The target is an archaeal peptidase S24/S26A/S26B/S26C domain-containing protein.

Target sequence: MDDHVHVRIRGHSMWPTYTDGQTVTFRLTKDASALTAGSVVLAQHPLKADVKVVKRIRHVEDDGRFFLEGDHPDPLGSEDSHNFGSVKPAAILAVADEDEA

Starting nanobody, numbered sequentially along its chain: QVQLVETGGGLVQPGGSLRLSCTASGFTVGNSVMNWVRQAPGKGLEWLSGINPGNGTTSYADSVKGRFTISRDNAKNTLYLQMNSLQPDDTAVYFCARIYVPRGLRGKPTYDYWGQGTQVTVSS

Computed backbone of the complex, before any changes:
């Protein structure tokens, strides 16, 4: 059985998929290496140890790293892999449950 | 044919108010993710506010929260932006736009239709 975590969304980077203040259930993951493009993830910010981000995997790099991007059509103010680069699977903490979308 | 037409722009003094309208044809506003975006002279696009289909959950950029209110009238198939406490830096062309949202969590939402824009000028 996968453990779940409730994540309170802050900001607009995933709008309109998620709205500011929305609580979304994620499944904690031990091994993210099998994830594919399109999955919405909770990830550790690679450069800021106390910051976590909610983003979508835009694509998987040849070396298995994930390029993360917000859903908001306007990129202003969103920090994602354009800023901090693609992330290793170990940085992925949880994945959004497809059945709850 | 999908069409979005903005009206209600104009010249207003600082501190004033305007209400923008966006009338849609070819689709139902209440079934779509709708939003307002502006472009100030010489600047890029700035998202302002959005309203989701169904329950009508609204979202606002921090720069306009508390001053601007998005709403819709489904009977008139029209989206509104009530703008209060306007200041000179609110001067811009204001656009309404529809966002296509892929079903489930399958992909990133994208703008698919834009209005022509309406000019708002805030000046004394």
């Amino acid at each position: 059985m996968d453990d779940h975590v409730h994540v309170r969304i802050r900001g607009h980077s995933m709008w309109p998929t998620y709205t500011d203040g929305q609580t979304v259930t994620f499944r904690l993951t031990k091994d993210a290496s099998a994830l594919t493009a399109g999955s919405v993830v909770l990830a550790q910010h690679p450069l800021k140890a106390d910051v976590k981000v909610v983003k979508r995997i835009r694509h998987v790099e040849d070396d298995g790293r994930f390029f993360l991007e917000g859903d908001h059509p306007d990129p202003l103010g969103s920090e994602d892999s354009h800023n901090f680069g693609s992330v290793k699977p170990a940085a992925i903490l949880a994945v959004a449950d497809e059945d709850e979308a | 044919q999908v069409q979005l037409v903005e009206t209600g722009g104009g010249l207003v003094q600082p501190g004033g108010s305007l209400r923008l309208s966006c009338t849609a044809s070819g689709f139902t506003v209440g079934n779509s993710v709708m939003n307002w975006v502006r472009q100030a002279p010489g600047k890029g696009l700035e998202w302002l506010s959005g309203i989701n289909p169904g329950n009508g959950t609204t979202s606002y950029a921090d720069s306009v929260k508390g001053r601007f209110t998005i709403s819709r009238d489904n009977a008139k198939n029209t989206l509104y932006l009530q703008m209060n406490s306007l200041q000179p830096d609110d001067t811009a062309v204001y656009f309404c736009a529809r966002i296509y949202v892929p079903r489930g969590l399958r992909g990133k939402p994208t703008y698919d239709y834009w209005g022509q824009g309406t000019q708002v000028t805030v000046s004394s």

All structures and binding outcomes here are computed predictions, and none has been measured.

Round 1 makes V33G+G107A+P109Y in the binder. V33 rests on target W15 and P16, G107 makes a backbone hydrogen bond to target R56, and P109 lies against target P16 and D71. Predicted binding is greatly reduced, so the starting sequence remains the working design. No reliable pose emerges; lost valine packing or crowding by tyrosine could be responsible.

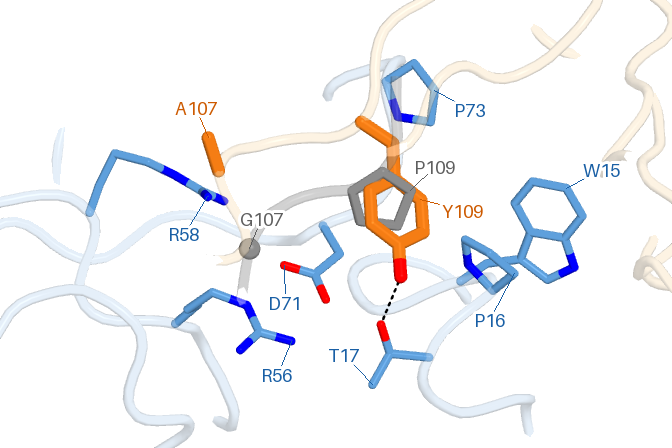
P109Y and G107A near target P16, R56 and D71, with old side chains gray, new ones orange and target residues blue. These views use one predicted model apiece and draw its polar contacts as dashes; the text counts only contacts that most of the models share.

Round 2 tries T57N+P109T, replacing a threonine that touches target T19 and the proline on target P16 and D71. Predicted binding is essentially unchanged, and neither mutation is kept. N57 only grazes target W15, while T109 contacts target P16 and P73 and hydrogen bonds to the D71 backbone. These new bonds may offset packing lost elsewhere.

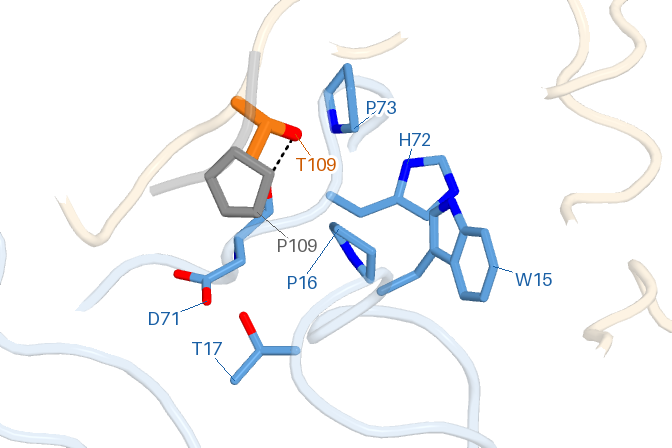
P109T beside target P16, D71 and P73.

In round 3, V33F+S59H changes the valine on target W15 and P16 and a serine that skims target H12, W15 and T19. Predicted affinity holds about level, and the working design stays. F33 keeps valine's partners and H59 hydrogen bonds to target W15, but binder N35, T57 and Y60 lose contacts, suggesting an even trade.

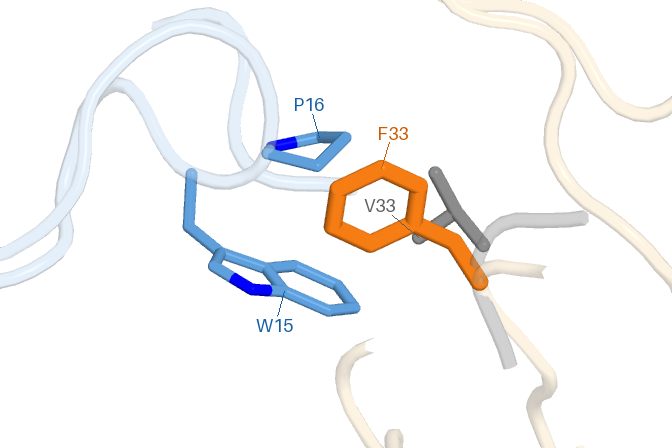
V33F beside target W15 and P16.

Round 4 introduces G104L+K108Y in CDR3. G104 has no stable partner, whereas K108 forms a salt bridge with target E69 and leans on D71. Predicted binding is about the same, and the pair is set aside. L104 also finds no partner, and Y108 lies against target R56 and R58, where ring packing may compensate for the salt bridge.

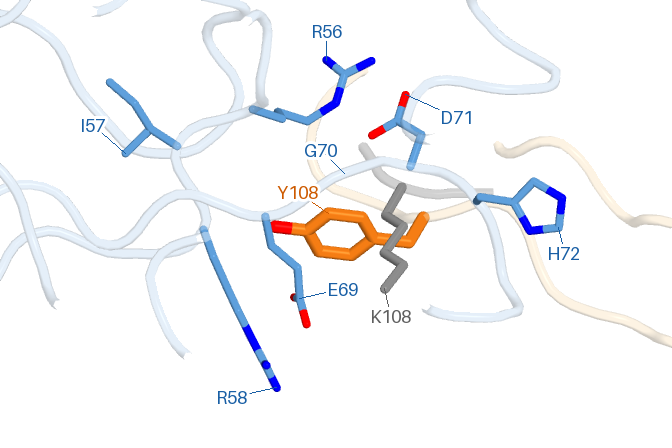
K108Y among target R56, R58 and E69.

Round 5 tests T57Y+G107Y+K108H, whose original residues respectively touch target T19, hydrogen bond to target R56 and pair with target E69. Predicted affinity decreases, and the mutations are dropped. Y57 still meets target T19, and H108 bonds to the backbone of target G70 and H72. However, the E69 salt bridge is gone and Y107 has no lasting contact; either loss could matter.

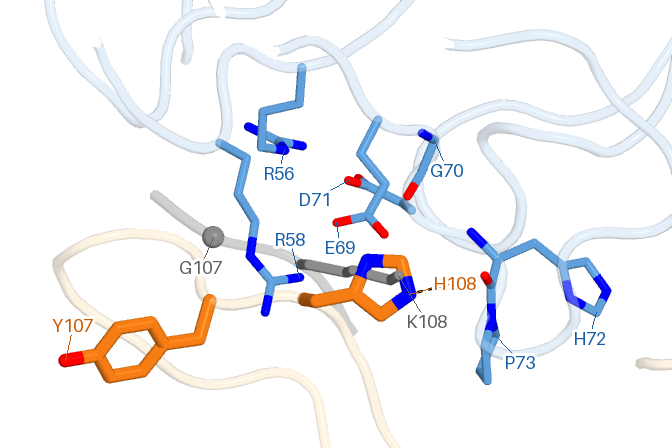
K108H and G107Y near target R56, E69, G70 and H72.

Round 6 combines I99S+K108R. I99 sits against target W15 and P73, and K108 pairs with target E69. Predicted binding is reduced, leaving the working design as it was. R108 preserves the salt bridge, but S99 makes no steady contact, so the missing hydrophobic side chain is a plausible cause.

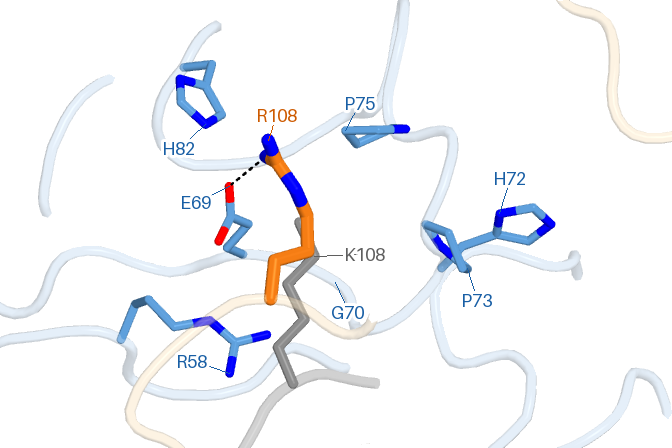
K108R near target E69, with the old binder overlaid on the new pose.

Round 7 alters the same hydrophobic contact and salt bridge with I99F+K108Q. Predicted affinity falls, and both are discarded. The pose shifts: F99 meets target D71, H72 and P73 but not W15, and neutral Q108 lies on target R58. Binder W47 also leaves target W15. Poorer coverage of that tryptophan and the lost charge pair may both contribute.

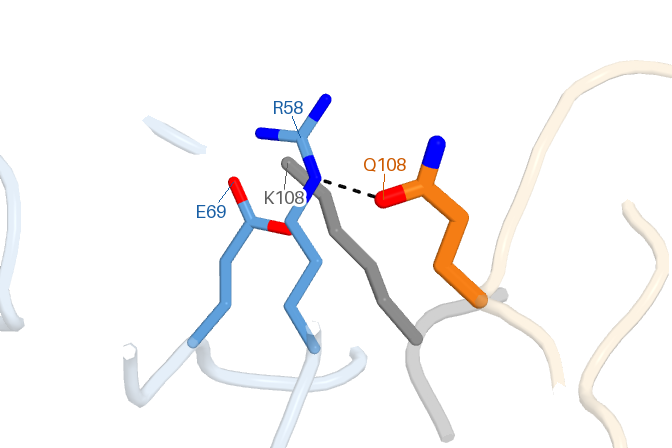
K108Q near target R58 and E69, with the old binder overlaid on the new pose.

Round 8 makes N52L+S59I in CDR2. N52 hydrogen bonds to target W15 and the P16 backbone, while S59 only brushes target H12, W15 and T19. Predicted binding is improved, and this becomes the working design. Both new side chains press against target W15, and I59 also reaches target H12. Burying the indole ring under nonpolar groups seems to outweigh the lost hydrogen bonds, though neither mutation is tested alone.

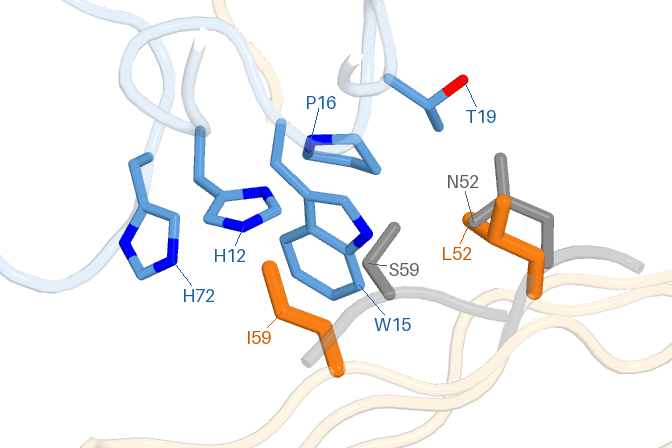
N52L and S59I around target H12, W15 and P16.

In round 9, G104R+G107A replaces two glycines, the first grazing target E98 and D99, the second bonded through its backbone to target R56. Predicted affinity increases, and both are carried forward. The new residues hardly touch the target, but binder L105 now settles on target V40 and A96, and binder R106 hydrogen bonds to target T36. Replacing flexible glycines may favor a loop shape that positions these neighbors better.

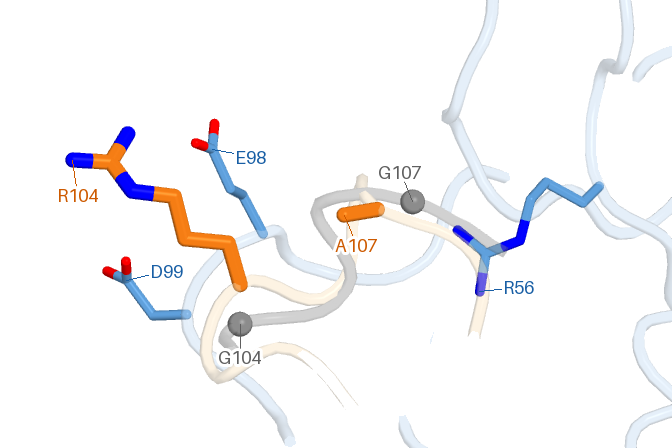
G104R and G107A near target R56, E98 and D99.

Round 10 tries L105G+K108R. L105 contacts target V40, A96 and E98, with a backbone bond to R56, and K108 bridges to target E69. Predicted binding is reduced, so the round 9 design stands. G105 retains only the backbone bond, while R108 exchanges the salt bridge for bonds to the backbone of target G70 and H72. Lost leucine packing probably contributes, as may binder R106 losing its bond to target R56.

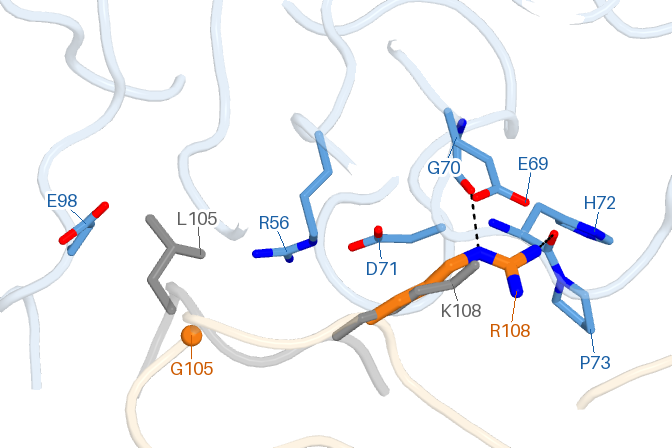
K108R and L105G near target R56, E69 and E98.

Round 11 tests G50L+R106E. G50 lies just within reach of target W15, and R106 hydrogen bonds to target T36, A37, S39 and R56 while resting on E98. Predicted affinity drops sharply, and neither is retained. Without a dependable pose, explanations are tentative: leucine may crowd target W15, and glutamate may repel target E98.

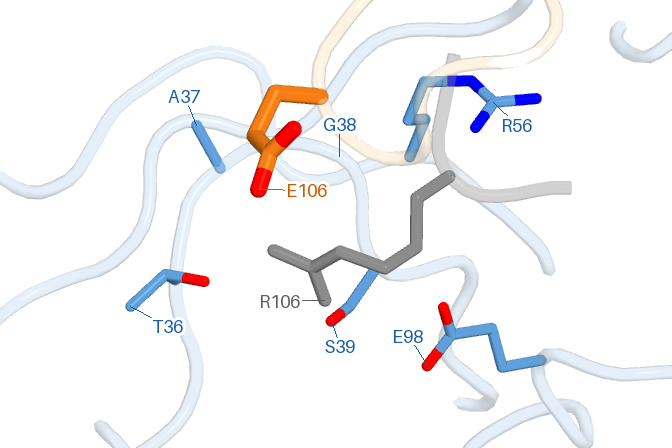
R106E near target T36, S39 and E98, with the variant overlaid on the earlier design's pose.

Round 12 brings N35W+L52V+L105K. N35 lightly touches target W15, L52 lies against it, and L105 covers target V40, A96 and E98. Predicted binding is much reduced, and the set is rejected. The complex cannot be modelled with confidence, but a bulky tryptophan at binder position 35 may lack room.

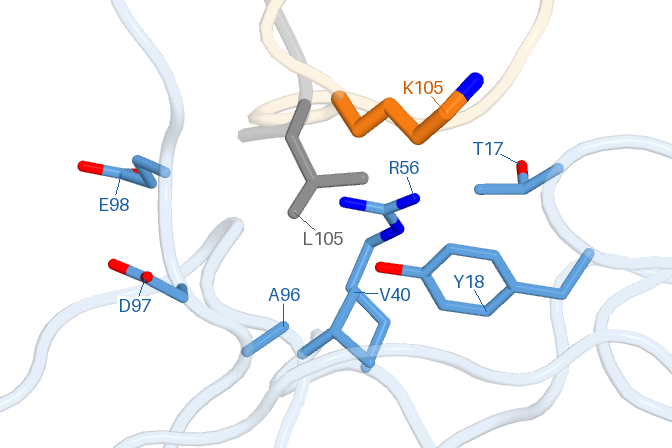
L105K near target V40, R56, A96 and E98.

In round 13, G50A+I59T changes the glycine bordering target W15 and the isoleucine on target H12 and W15. Predicted affinity decreases steeply, and the working design stays. Both new residues touch target W15, but position 59 loses target H12 and binder V33 loses target P16. These modest changes hardly explain so large a drop; perhaps even a methyl group at position 50 disturbs the fit.

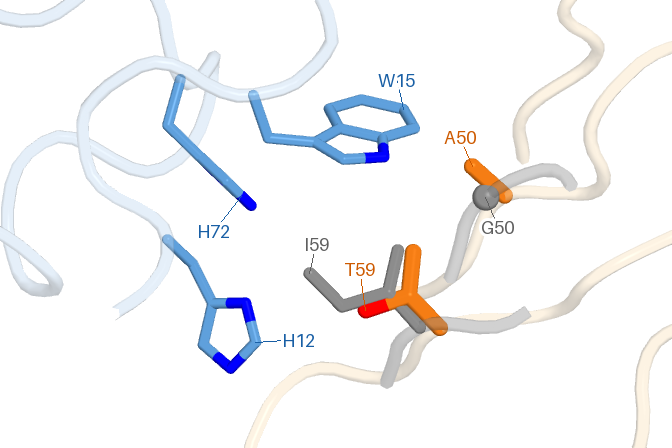
I59T and G50A near target H12, W15 and H72.

Round 14 makes I59S+L105R+P109N. I59 contacts target H12 and W15, L105 covers target V40, A96 and E98, and P109 rests on target P16 and D71. Predicted binding is improved, and all three enter the working design. In a shifted pose, the restored S59 touches target W15, to which binder N35 now hydrogen bonds. R105 lies along target R56 despite their like charges and makes a backbone bond to target R58. N109 bonds to the target D71 backbone and touches P73. The gain may come from this rearrangement as a whole.

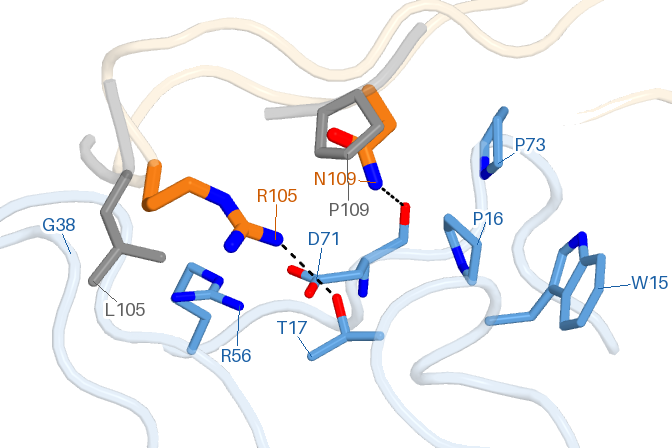
L105R and P109N near target R56, D71 and P73, with the old binder overlaid on the new pose.

Round 15 tries L52Y+R106G. L52 covers target W15 and P16, and R106 rests on target A37 with a backbone bond to R58. Predicted affinity decreases, so neither is adopted. Y52 adds contact with target T19 and a bond to the P16 backbone. G106 keeps its backbone bond but leaves target A37, and binder N109 loses target P73. A looser CDR3 may cost more than tyrosine adds.

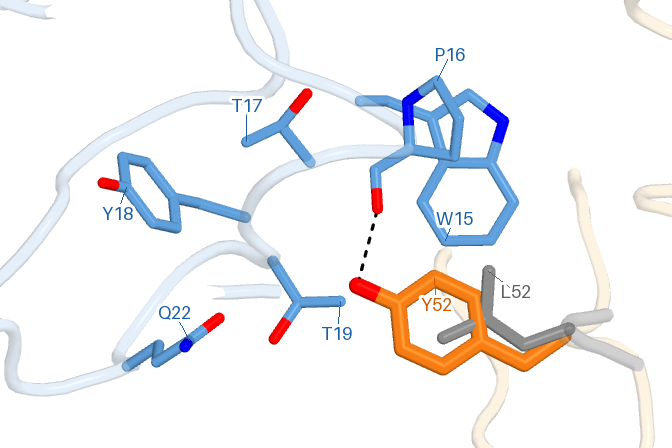
L52Y beside target W15, P16 and T19.

Round 16 introduces N35F+R106Y, replacing the asparagine bonded to target W15 and the arginine on target A37. Predicted binding is greatly reduced, and the pair is dropped. Y106 preserves arginine's contacts, whereas F35 touches target W15 without a hydrogen bond, and binder L52 and S59 lose that ring. This suggests that phenylalanine disrupts the packing around it.

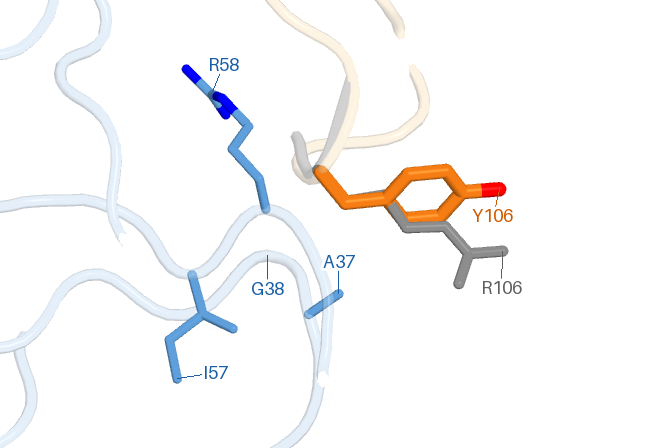
R106Y beside target A37 and R58.

Round 17 tests N35H+R105Y+A107H. N35 bonds to target W15, R105 engages target R56 and R58, and A107 skims target R58. Predicted affinity falls a long way, and the working design stands. H35 keeps the hydrogen bond, Y105 keeps both partners, and H107 gains a backbone bond to target R58. Yet binder W47, I99 and R106 lose contacts with target W15, P16 and R58, respectively, so the added rings may displace their neighbors.

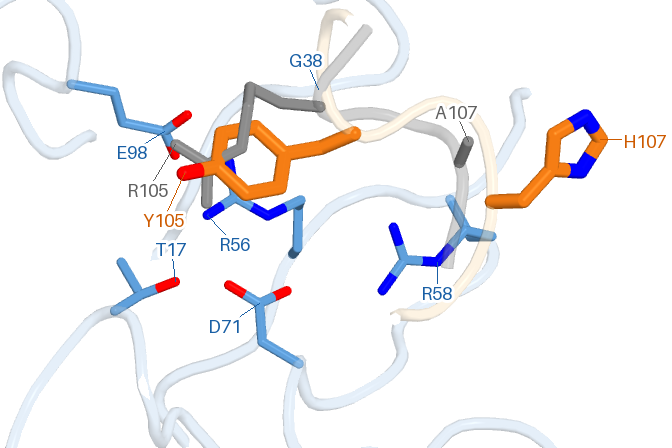
R105Y and A107H near target R56 and R58.

The best design overall comes from round 14. It carries N52L+G104R+L105R+G107A+P109N, with a confidently modelled interface and predicted binding greatly improved over the start.

Final sequence: QVQLVETGGGLVQPGGSLRLSCTASGFTVGNSVMNWVRQAPGKGLEWLSGILPGNGTTSYADSVKGRFTISRDNAKNTLYLQMNSLQPDDTAVYFCARIYVPRRRRAKNTYDYWGQGTQVTVSS

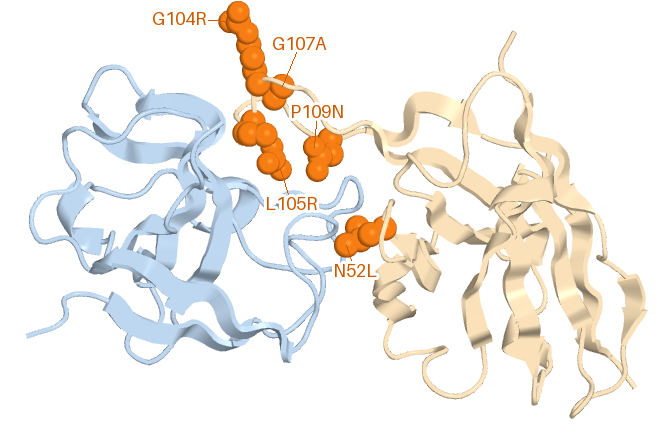
The final complex, with the target pale blue, the binder pale orange and side chains that differ from the start as orange spheres.

The predictions favor a binder that fits closely around target W15 and P16, using hydrophobic V33, W47, L52 and I99 alongside compact N35 and G50. Serine and isoleucine both appear in improved designs at binder position 59. Every enlargement at 35 or 50 accompanies a large predicted loss, and both replacements of I99 accompany a loss, although always with other mutations.

Along the target stretch from E69 to D74, the predictions favor side chains that both pack and hydrogen bond: binder K108, N109 and Y111. No round replacing K108 improves predicted binding. At the target strand from R56 to R58, they favor backbone hydrogen bonds from binder R105 and R106, whose long side chains rest on target R56 and A37, with binder R104 and A107 perhaps shaping the loop. They argue against glycine at 105 or 106, and against adding bulk near target W15 at the expense of the contacts already surrounding it.